Designing a helical minibinder against TsaE

A protein surface that mixes charged side chains with exposed hydrophobic ones poses two problems at once. A binder has to cover the greasy parts closely while leaving each nearby charge either in water or beside a suitable partner. The site considered here, on the tRNA threonylcarbamoyladenosine biosynthesis protein TsaE from Planctomycetota, is such a surface. All structures below are predictions, and every effect on binding is judged by computation on those models, without measurement.

Target sequence: MSEQTLHKSINFSVDSETGSESVGLAIARLLKPGDVIALQGNLGAGKTRLVRAIATNLGVPEEEISSPTFVLIKQYQGDLTIYHFDTYRLGDADEFTALGADELLFGDGVCLIEWADRVAELLPKDHLRIELTATGETSRSYKLTSSGARSHSLLTDLAASLKNCPTVDLH

Starting binder, 72 residues: MSEEEAKKILIEMASELQKMLKQNKGSSDKKAQILKKLLSRFKESAEKGSISELIQFFKLLLKQFIKLIKRR

In silico complex, binder last:
């Protein structure tokens, strides 16, 4: 009964842009088809920069990557298909569903969702949540939470990878 | 074809989809109402988005329109 509600989490911080880029690289190397990453954090916390770091390390040209604030969803093609969501201007959850977002979320692409708390109840149970907080001009605090078998595996592998990263302060 | 000409065509197509939804579904169909609202957002976005972004957005809306029409 309670195993289905068990979450795992890690916390870490970076104090440089190089550290932030290292986090994106580490995630990109571990992503598999079907992964869902829910990004949360205030304006300026670095959500879009993290998406850019992930997508460029999956082979997407940097100039193609921008937050889809007005169009809500963009698709990139790299080593994996990436669906980049920005739900900031979403009117309600019914608009999210009407766009066919559920087909994308439960499909074979990788979903990177900015402002994901606005659609939290619509996300697959098994996803990785990333809470990003700006703690200075170039410093960021991360809390990552996994909620299912695949996201637990992703979180475990990510923690191991970050231990070897001198620009990341794993807690 | 210029980017502005392409945008104008996409806006006209979005307007035609809205007309078809009004004619075929009526105001009480919730999915049709939401899709008409999203098509309006598409037209508002056309002034700010690149043609490639607008094409991707339109493809999503068209897919949902086709699914809605096929329910009949």
């Amino acid at each position: 009964m309670s195993e289905q509600t068990l979450h795992k989490s890690i916390n870490f911080s970076v104090d440089s842009e190089t550290g932030s880029e290292s986090v994106g690289l580490a995630i990109a190397r571990l992503l598999k088809p079907g992964d869902v990453i829910a990004l949360q954090g205030n304006l300026g916390a670095g959500k879009t920069r993290l998406v850019r770091a992930i997508a460029t390390n999956l082979g997407v040209p940097e100039e193609e990557i921008s937050s889809p604030t007005f169009v809500l969803i963009k698709q990139y093609q790299g080593d994996l298909t990436i669906y980049h969501f920005d739900t900031y201007r979403l009117g309600d959850a019914d608009e999210f569903t009407a766009l066919g977002a559920d087909e994308l979320l439960f499909g074979d692409g990788v979903c990177l969702i900015e402002w994901a708390d606005r659609v939290a109840e619509l996300l697959p149970k098994d996803h990785l949540r990333i809470e990003l907080t700006a703690t200075g001009e170039t410093s960021r605090s991360y809390k990552l939470t996994s909620s299912g078998a695949r996201s637990h595996s992703l979180l475990t592998d990510l923690a191991a990878s970050l231990k070897n990263c001198p620009t990341v302060d794993l807690h | 074809m210029s980017e502005e000409e392409a945008k104008k065509i996409l806006i006209e197509m979005a307007s035609e989809l809205q007309k078809m939804l009004k004619q075929n579904k009526g105001s009480s169909d919730k999915k049709a109402q939401i899709l008409k609202k999203l098509l309006s957002r598409f037209k508002e976005s056309a002034e700010k988005g690149s043609i490639s972004e607008l094409i991707q957005f339109f493809k999503l809306l068209l897919k949902q329109f086709i699914k809605l029409i096929k329910r009949r």

The binder meets the target with its second and third helices. Helix 2 lies along the target's helical residues D94, E95, A98 and L99 and reaches F70 in a loop. Helix 3 crosses the target's V71 and the strand from I73 to Q75, and also reaches E103. Mutations are always in the binder, and each variant is made from, and compared with, the best design so far.

The first variant combines K37->R, S52->K and E53->D. K37 forms a salt bridge with the target's E95, S52 has no lasting contact, and E53 pairs with the target's K74. The modelled interface improves, and all three mutations are kept. R37 now bridges both D92 and E95, K52 reaches the target's E64, and D53 holds K74 while also touching V71. Better charge pairing is a plausible reason, though the mutations cannot be credited separately.

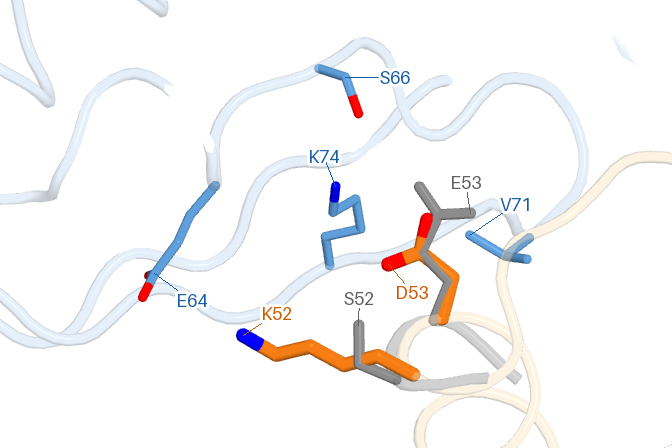
E53->D and S52->K near the target's E64, V71 and K74, with old side chains in gray, new ones in orange and target residues in blue. Only one of the repeated predictions is pictured each time, with dashes for its possible hydrogen bonds; the text goes by what most predictions agree on, which may be fewer bonds.

Next comes I34->A, where the isoleucine rests against the target's D94, E95 and A98. Predicted binding is stronger, so the alanine is carried forward. It still touches D94 and E95, and the binder's Q64 gains contact with G100, although K30 loses its salt bridge to D94. A small side chain probably lets the two helices sit together more comfortably.

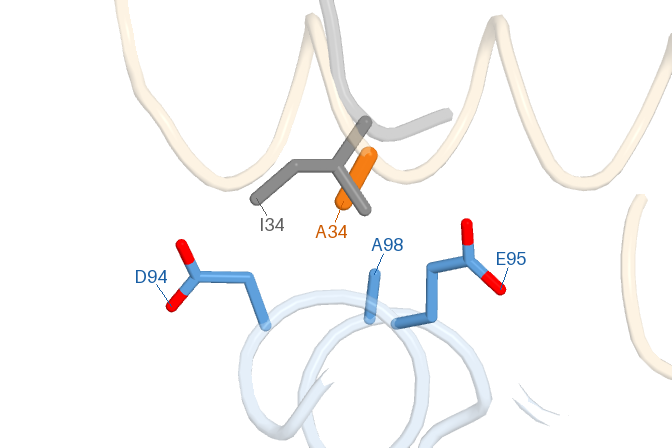
I34->A beside the target's D94, E95 and A98.

K30->L and D53->H alter a lysine lying against the target's D94 and the aspartate paired with K74. The combination is computed to be highly unfavorable and is dropped. L30 only grazes D94, while H53 touches K74 without a salt bridge. Each mutation removes a charge that complements the target, so either could be responsible.

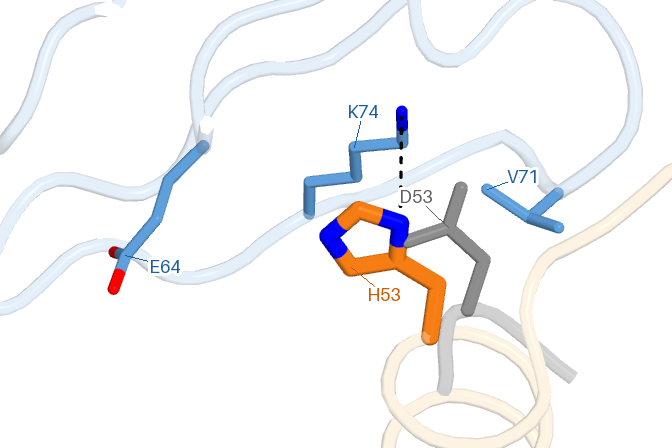
D53->H with the target's E64, V71 and K74.

A34->R puts a long, positive side chain where alanine touches the target's D94 and E95. Predicted affinity is much lower, and alanine stays. The arginine does form a salt bridge with D94, but it gives up E95, and the binder's L60 loses contact with L99. Its bulk seems to cost more than the charge pair returns.

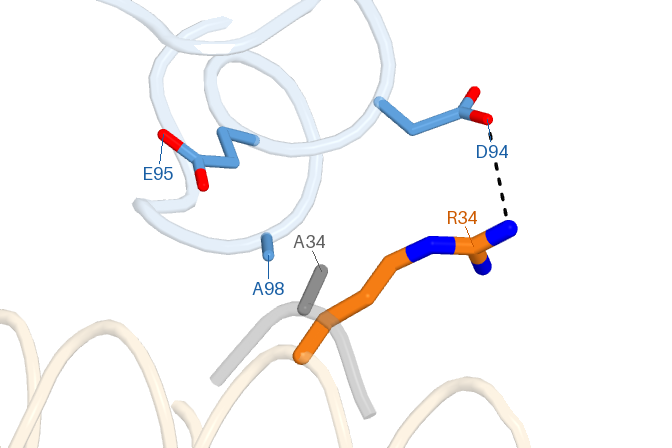
A34->R facing the target's D94, E95 and A98.

The next variant pairs L38->W with D53->E. L38 is nestled against the target's E95, A98 and L99, and D53 pairs with K74. The modelled interface deteriorates, so neither is retained. W38 reaches L72 and hydrogen bonds to the E95 backbone, but E53 loses K74, and the binder's R41 and S45 lose their hydrogen bonds to the backbone of R89 and F70. The large ring may shift the binder, though the lost salt bridge could matter as well.

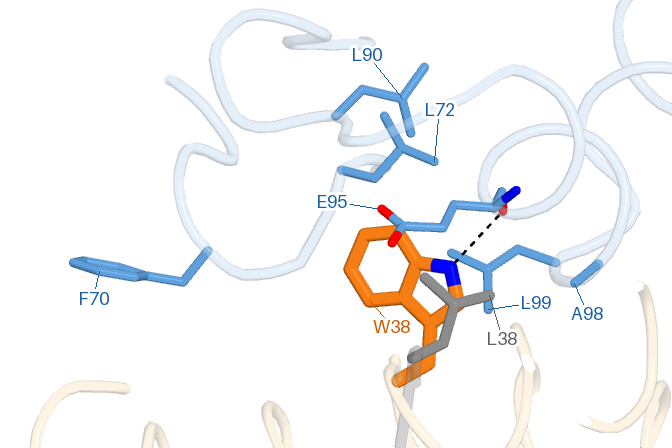
L38->W among the target's L72, E95, A98 and L99.

K30->R and S50->T change the lysine against the target's D94 and a loop serine with no regular target contact. This pair is computed to be favorable and joins the best design so far. R30 makes a salt bridge with D94, and the binder's E44 gains one with R89, while R41 releases the R89 backbone. Since T50 also stays off the target, arginine's broad charged head is the likelier contributor, though it is not tested alone.

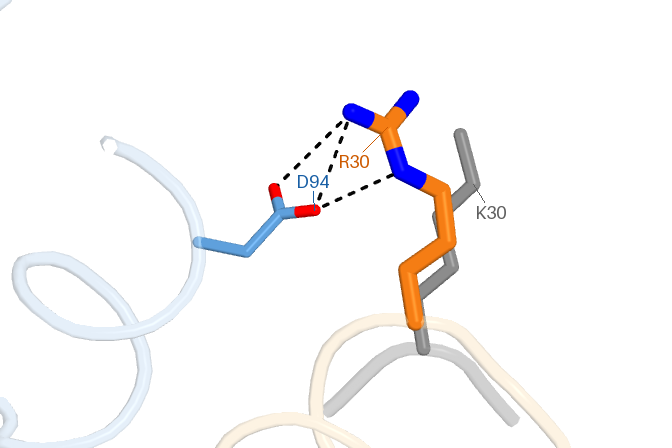
K30->R next to the target's D94.

K31->A, A34->M and R37->Q are then made together. K31 touches the target's A98, A34 sits against D94 and E95, and R37 bridges D92 and E95. Predicted binding is far weaker, and the variant is discarded. A31 no longer reaches the target, M34 trades E95 for A98, and Q37 offers a hydrogen bond to E95 in place of the salt bridges. Lost contact, crowding and lost charge may all contribute.

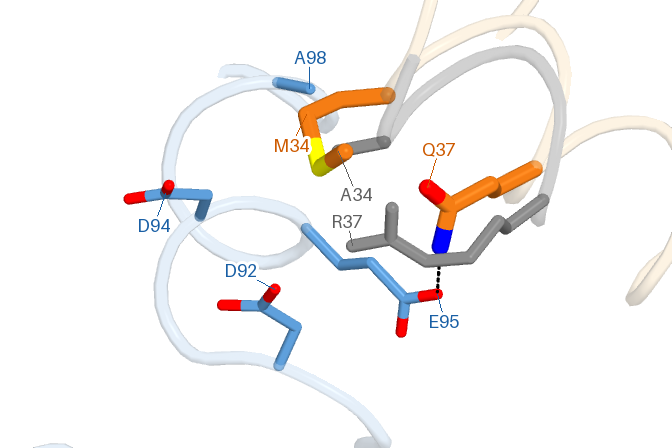
A34->M and R37->Q with the target's D92, D94, E95 and A98.

On helix 3, K52->E and Q56->A replace the partner of the target's E64 and a hydrogen bond to the Q75 backbone. Predicted affinity is lower, and both are set aside. Neither new residue holds a contact. The binder's E44 also loses R89, and R41 comes close to that like charge. The missing hydrogen bond and a glutamate placed near the target's E64 are both reasonable suspects.

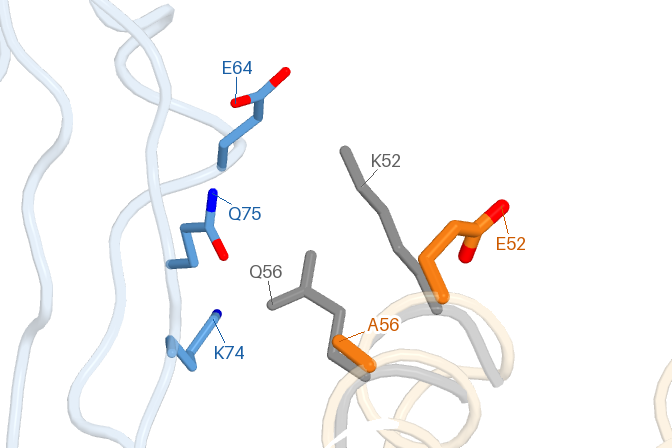
Q56->A and K52->E near the target's E64, K74 and Q75.

Another variant carries R37->Y, K48->I and F57->L. R37 pairs with the target's D92 and E95, K48 lies along F70, and F57 covers V71 and L72. The modelled interface deteriorates sharply, and none is adopted. Y37 merely rests on E95, I48 keeps F70, and L57 touches V71 without L72. R41 loses its salt bridge to E95 too, so this acidic patch is left short of positive partners, which probably explains part of the loss.

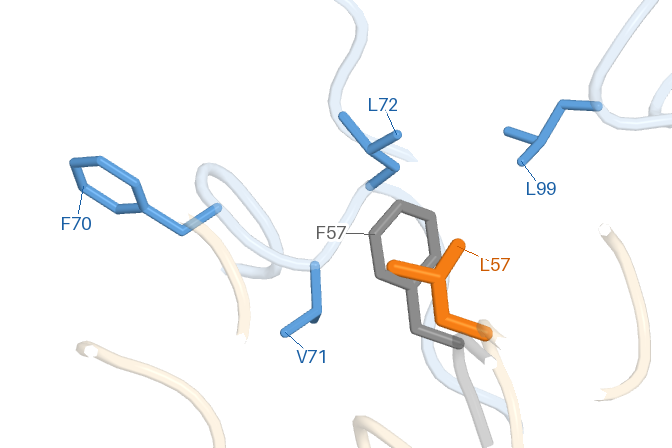
F57->L with the target's F70, V71, L72 and L99.

A34->L, Q56->E and F57->W act on the contacts with the target's D94 and E95, the Q75 backbone, and V71 and L72, respectively. The result is computed to be strongly unfavorable and is not kept. L34 touches D94 and A98, E56 loses its hold on the target, and W57 keeps the contacts of phenylalanine. Bulk at position 34 again looks suspicious, but the other mutations may share the blame.

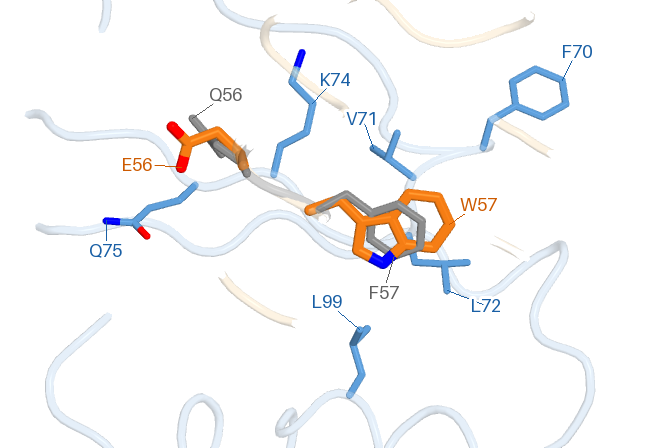
F57->W and Q56->E near the target's V71, L72, K74 and Q75.

In the variant with E16->T, F57->R and Q64->R, the original E16 lies on helix 1 without a target partner, F57 covers V71 and L72, and the binder's Q64 touches L99 and G100. Predicted binding is much weaker, so the design is unchanged. T16 remains off the target, R57 hydrogen bonds to the F70 and V71 backbone, and R64 bridges D102 and E103. Despite these additions, putting a charge among V71, L72 and L99 may carry a heavy cost in lost hydration.

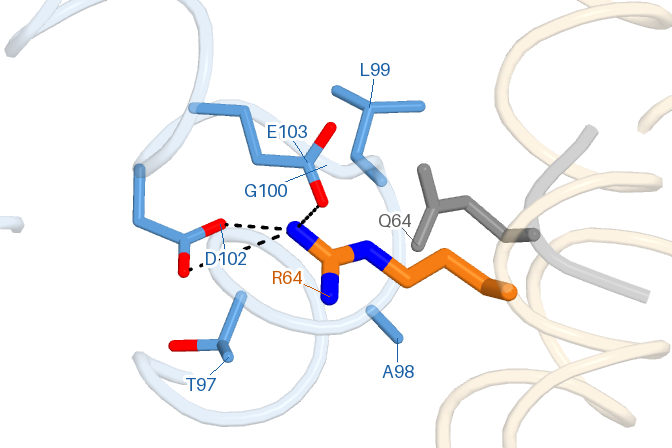
Q64->R with the target's A98, G100, D102 and E103.

R41->M and Q64->S replace an arginine paired with the target's E95 and the glutamine against L99 and G100. Predicted affinity falls, and the originals remain. M41 leans on L72 and R89, and S64 hydrogen bonds to the A98 backbone. These contacts apparently do not make up for the salt bridge and the glutamine's longer reach.

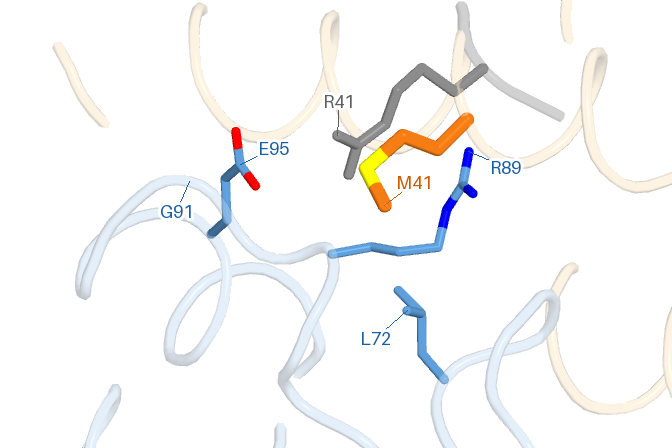
R41->M among the target's L72, R89, G91 and E95.

K52->S, on its own, restores the starting serine where lysine pairs with the target's E64. Predicted binding is essentially unchanged, and the best design so far keeps K52. Serine makes no lasting contact, so this salt bridge seems to add little. The gain in the first variant therefore more likely came from R37 or D53.

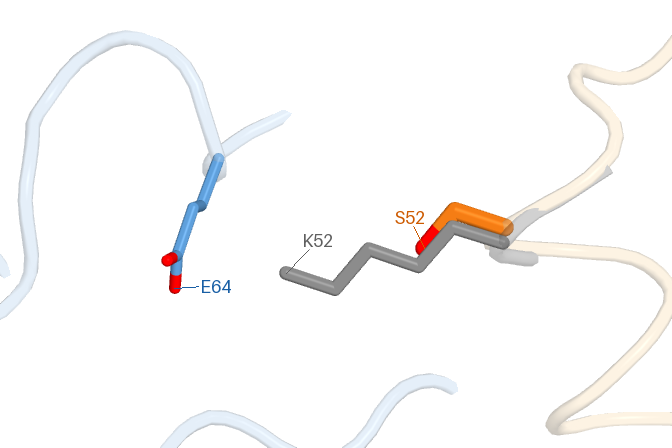
K52->S opposite the target's E64.

F57->Q and L60->I change the ring over the target's V71 and L72 and the leucine against I73. The pair is computed to be unfavorable and is left behind. Q57 hydrogen bonds to the V71 backbone but loses L72, while I60 touches both I73 and L99. The binder's S45 also loses its hydrogen bond to F70. A polar amide may be a poor substitute for a ring on this hydrophobic patch.

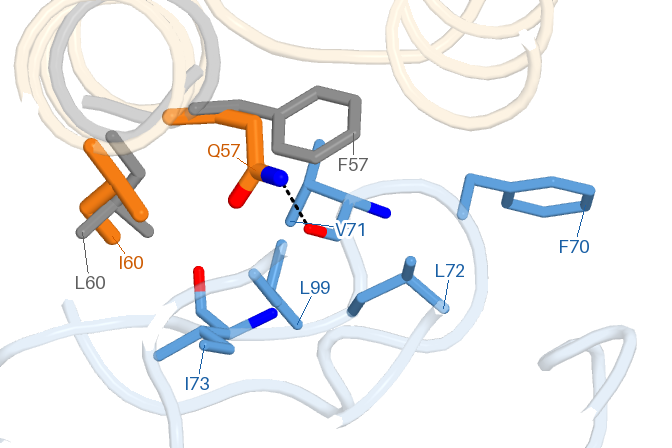
F57->Q and L60->I with the target's V71, L72, I73 and L99.

A34->K places a flexible, positive side chain at the alanine's contact with the target's D94 and E95. The modelled interface deteriorates severely, and alanine is retained. K34 forms a salt bridge with D92, but R37 loses its own to that residue, and the contacts from K31 to A98 and E44 to R89 disappear. As with arginine, a long side chain here seems to displace its neighbors.

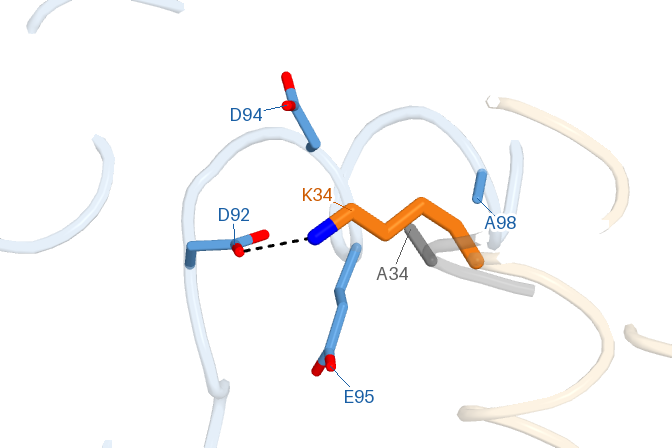
A34->K beside the target's D92, D94, E95 and A98.

F57->Y and K63->E modify the ring on the target's V71 and L72 and a lysine paired with E103. Predicted affinity stays about level, and the variant is not carried forward. Y57 touches V71 and L99, while E63 sits near the like charge of E103. Unless the effects cancel, tyrosine is tolerated and the K63 salt bridge is dispensable.

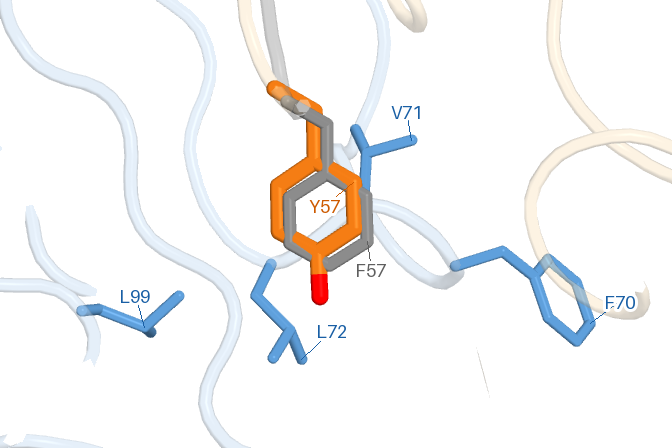
F57->Y with the target's F70, V71, L72 and L99.

F57->Y is also tried with R30->K and L35->E. F57 covers the target's V71 and L72, R30 pairs with D94, and L35 just brushes A98. Predicted binding is far weaker, and all three are rejected. Y57 again touches V71 and L99, K30 lacks the salt bridge, and E35 hardly meets the target. Since tyrosine appeared tolerable before, suspicion falls on the lost arginine or on a new negative charge near the acidic target helix.

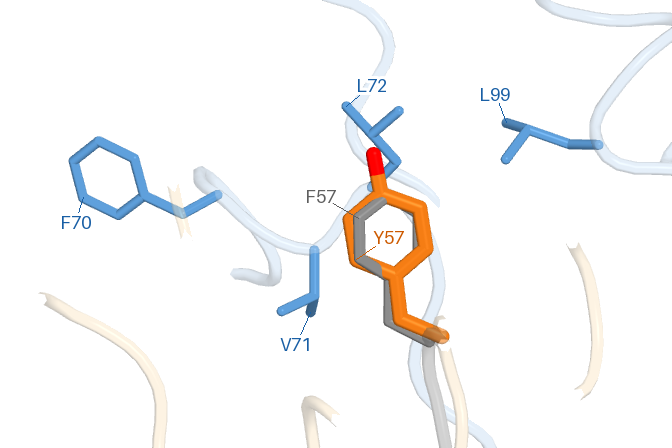
F57->Y among the target's V71, L72 and L99.

K31->I and L60->I replace a lysine touching the target's A98 and the leucine against I73. The modelled interface improves, and both are kept. I31 spreads across D94, T97 and A98, I60 adds L99 to I73, and the binder's Q56 comes to rest against Q75. Broader nonpolar contact is the likely reason. I60 also appeared in an unfavorable variant with Q57, so its own contribution remains uncertain.

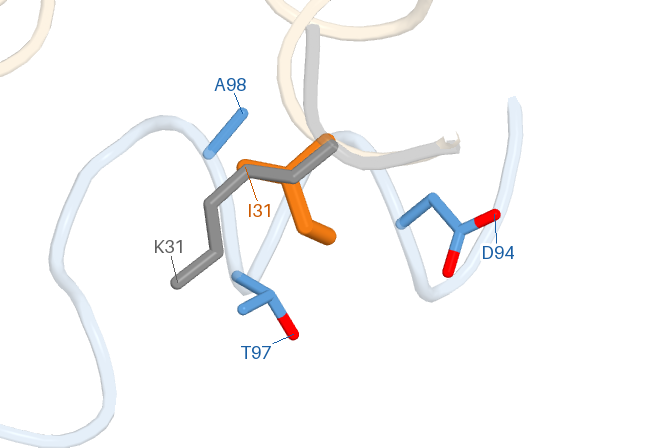
K31->I against the target's D94, T97 and A98.

This variant is the best overall, with a confidently modelled interface and much stronger predicted binding than the starting design. It carries K30->R, K31->I, I34->A, K37->R, S50->T, S52->K, E53->D and L60->I.

Final binder: MSEEEAKKILIEMASELQKMLKQNKGSSDRIAQALKRLLSRFKESAEKGTIKDLIQFFKILLKQFIKLIKRR

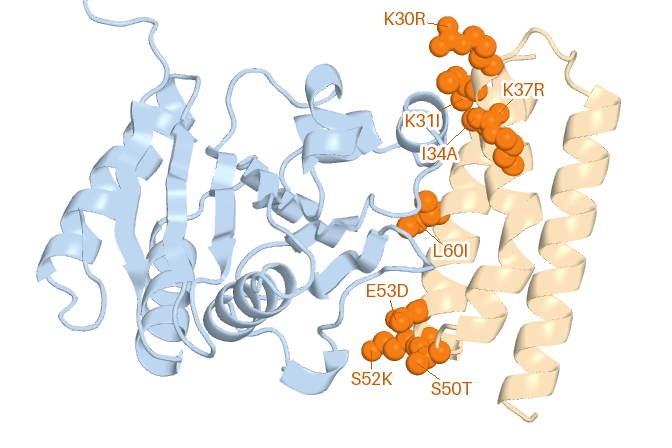
The final complex, with the target in pale blue, the binder in pale orange and side chains that differ from the start as orange spheres.

Against this target, the predictions favor arginines at binder positions 30, 37 and 41, facing the acidic D92, D94 and E95. Between them they favor alanine at 34, the best isolated lesson, since every larger residue tried there belongs to a poorer design, even when it forms a salt bridge. Isoleucines at 31 and 60, leucine at 38 and an aromatic ring at 57, phenylalanine or perhaps tyrosine, cover the target's V71, L72, I73, A98 and L99. Aspartate at 53 pairs with K74, and glutamines at 56 and 64 meet Q75 and the L99 and G100 region, although these preferences rest on combined mutations. The salt bridges from positions 52 and 63 appear to matter little. The models argue chiefly against bulk at 34, against removing the positive charges along the acidic helix, and, less directly, against a charged or amide side chain at 57.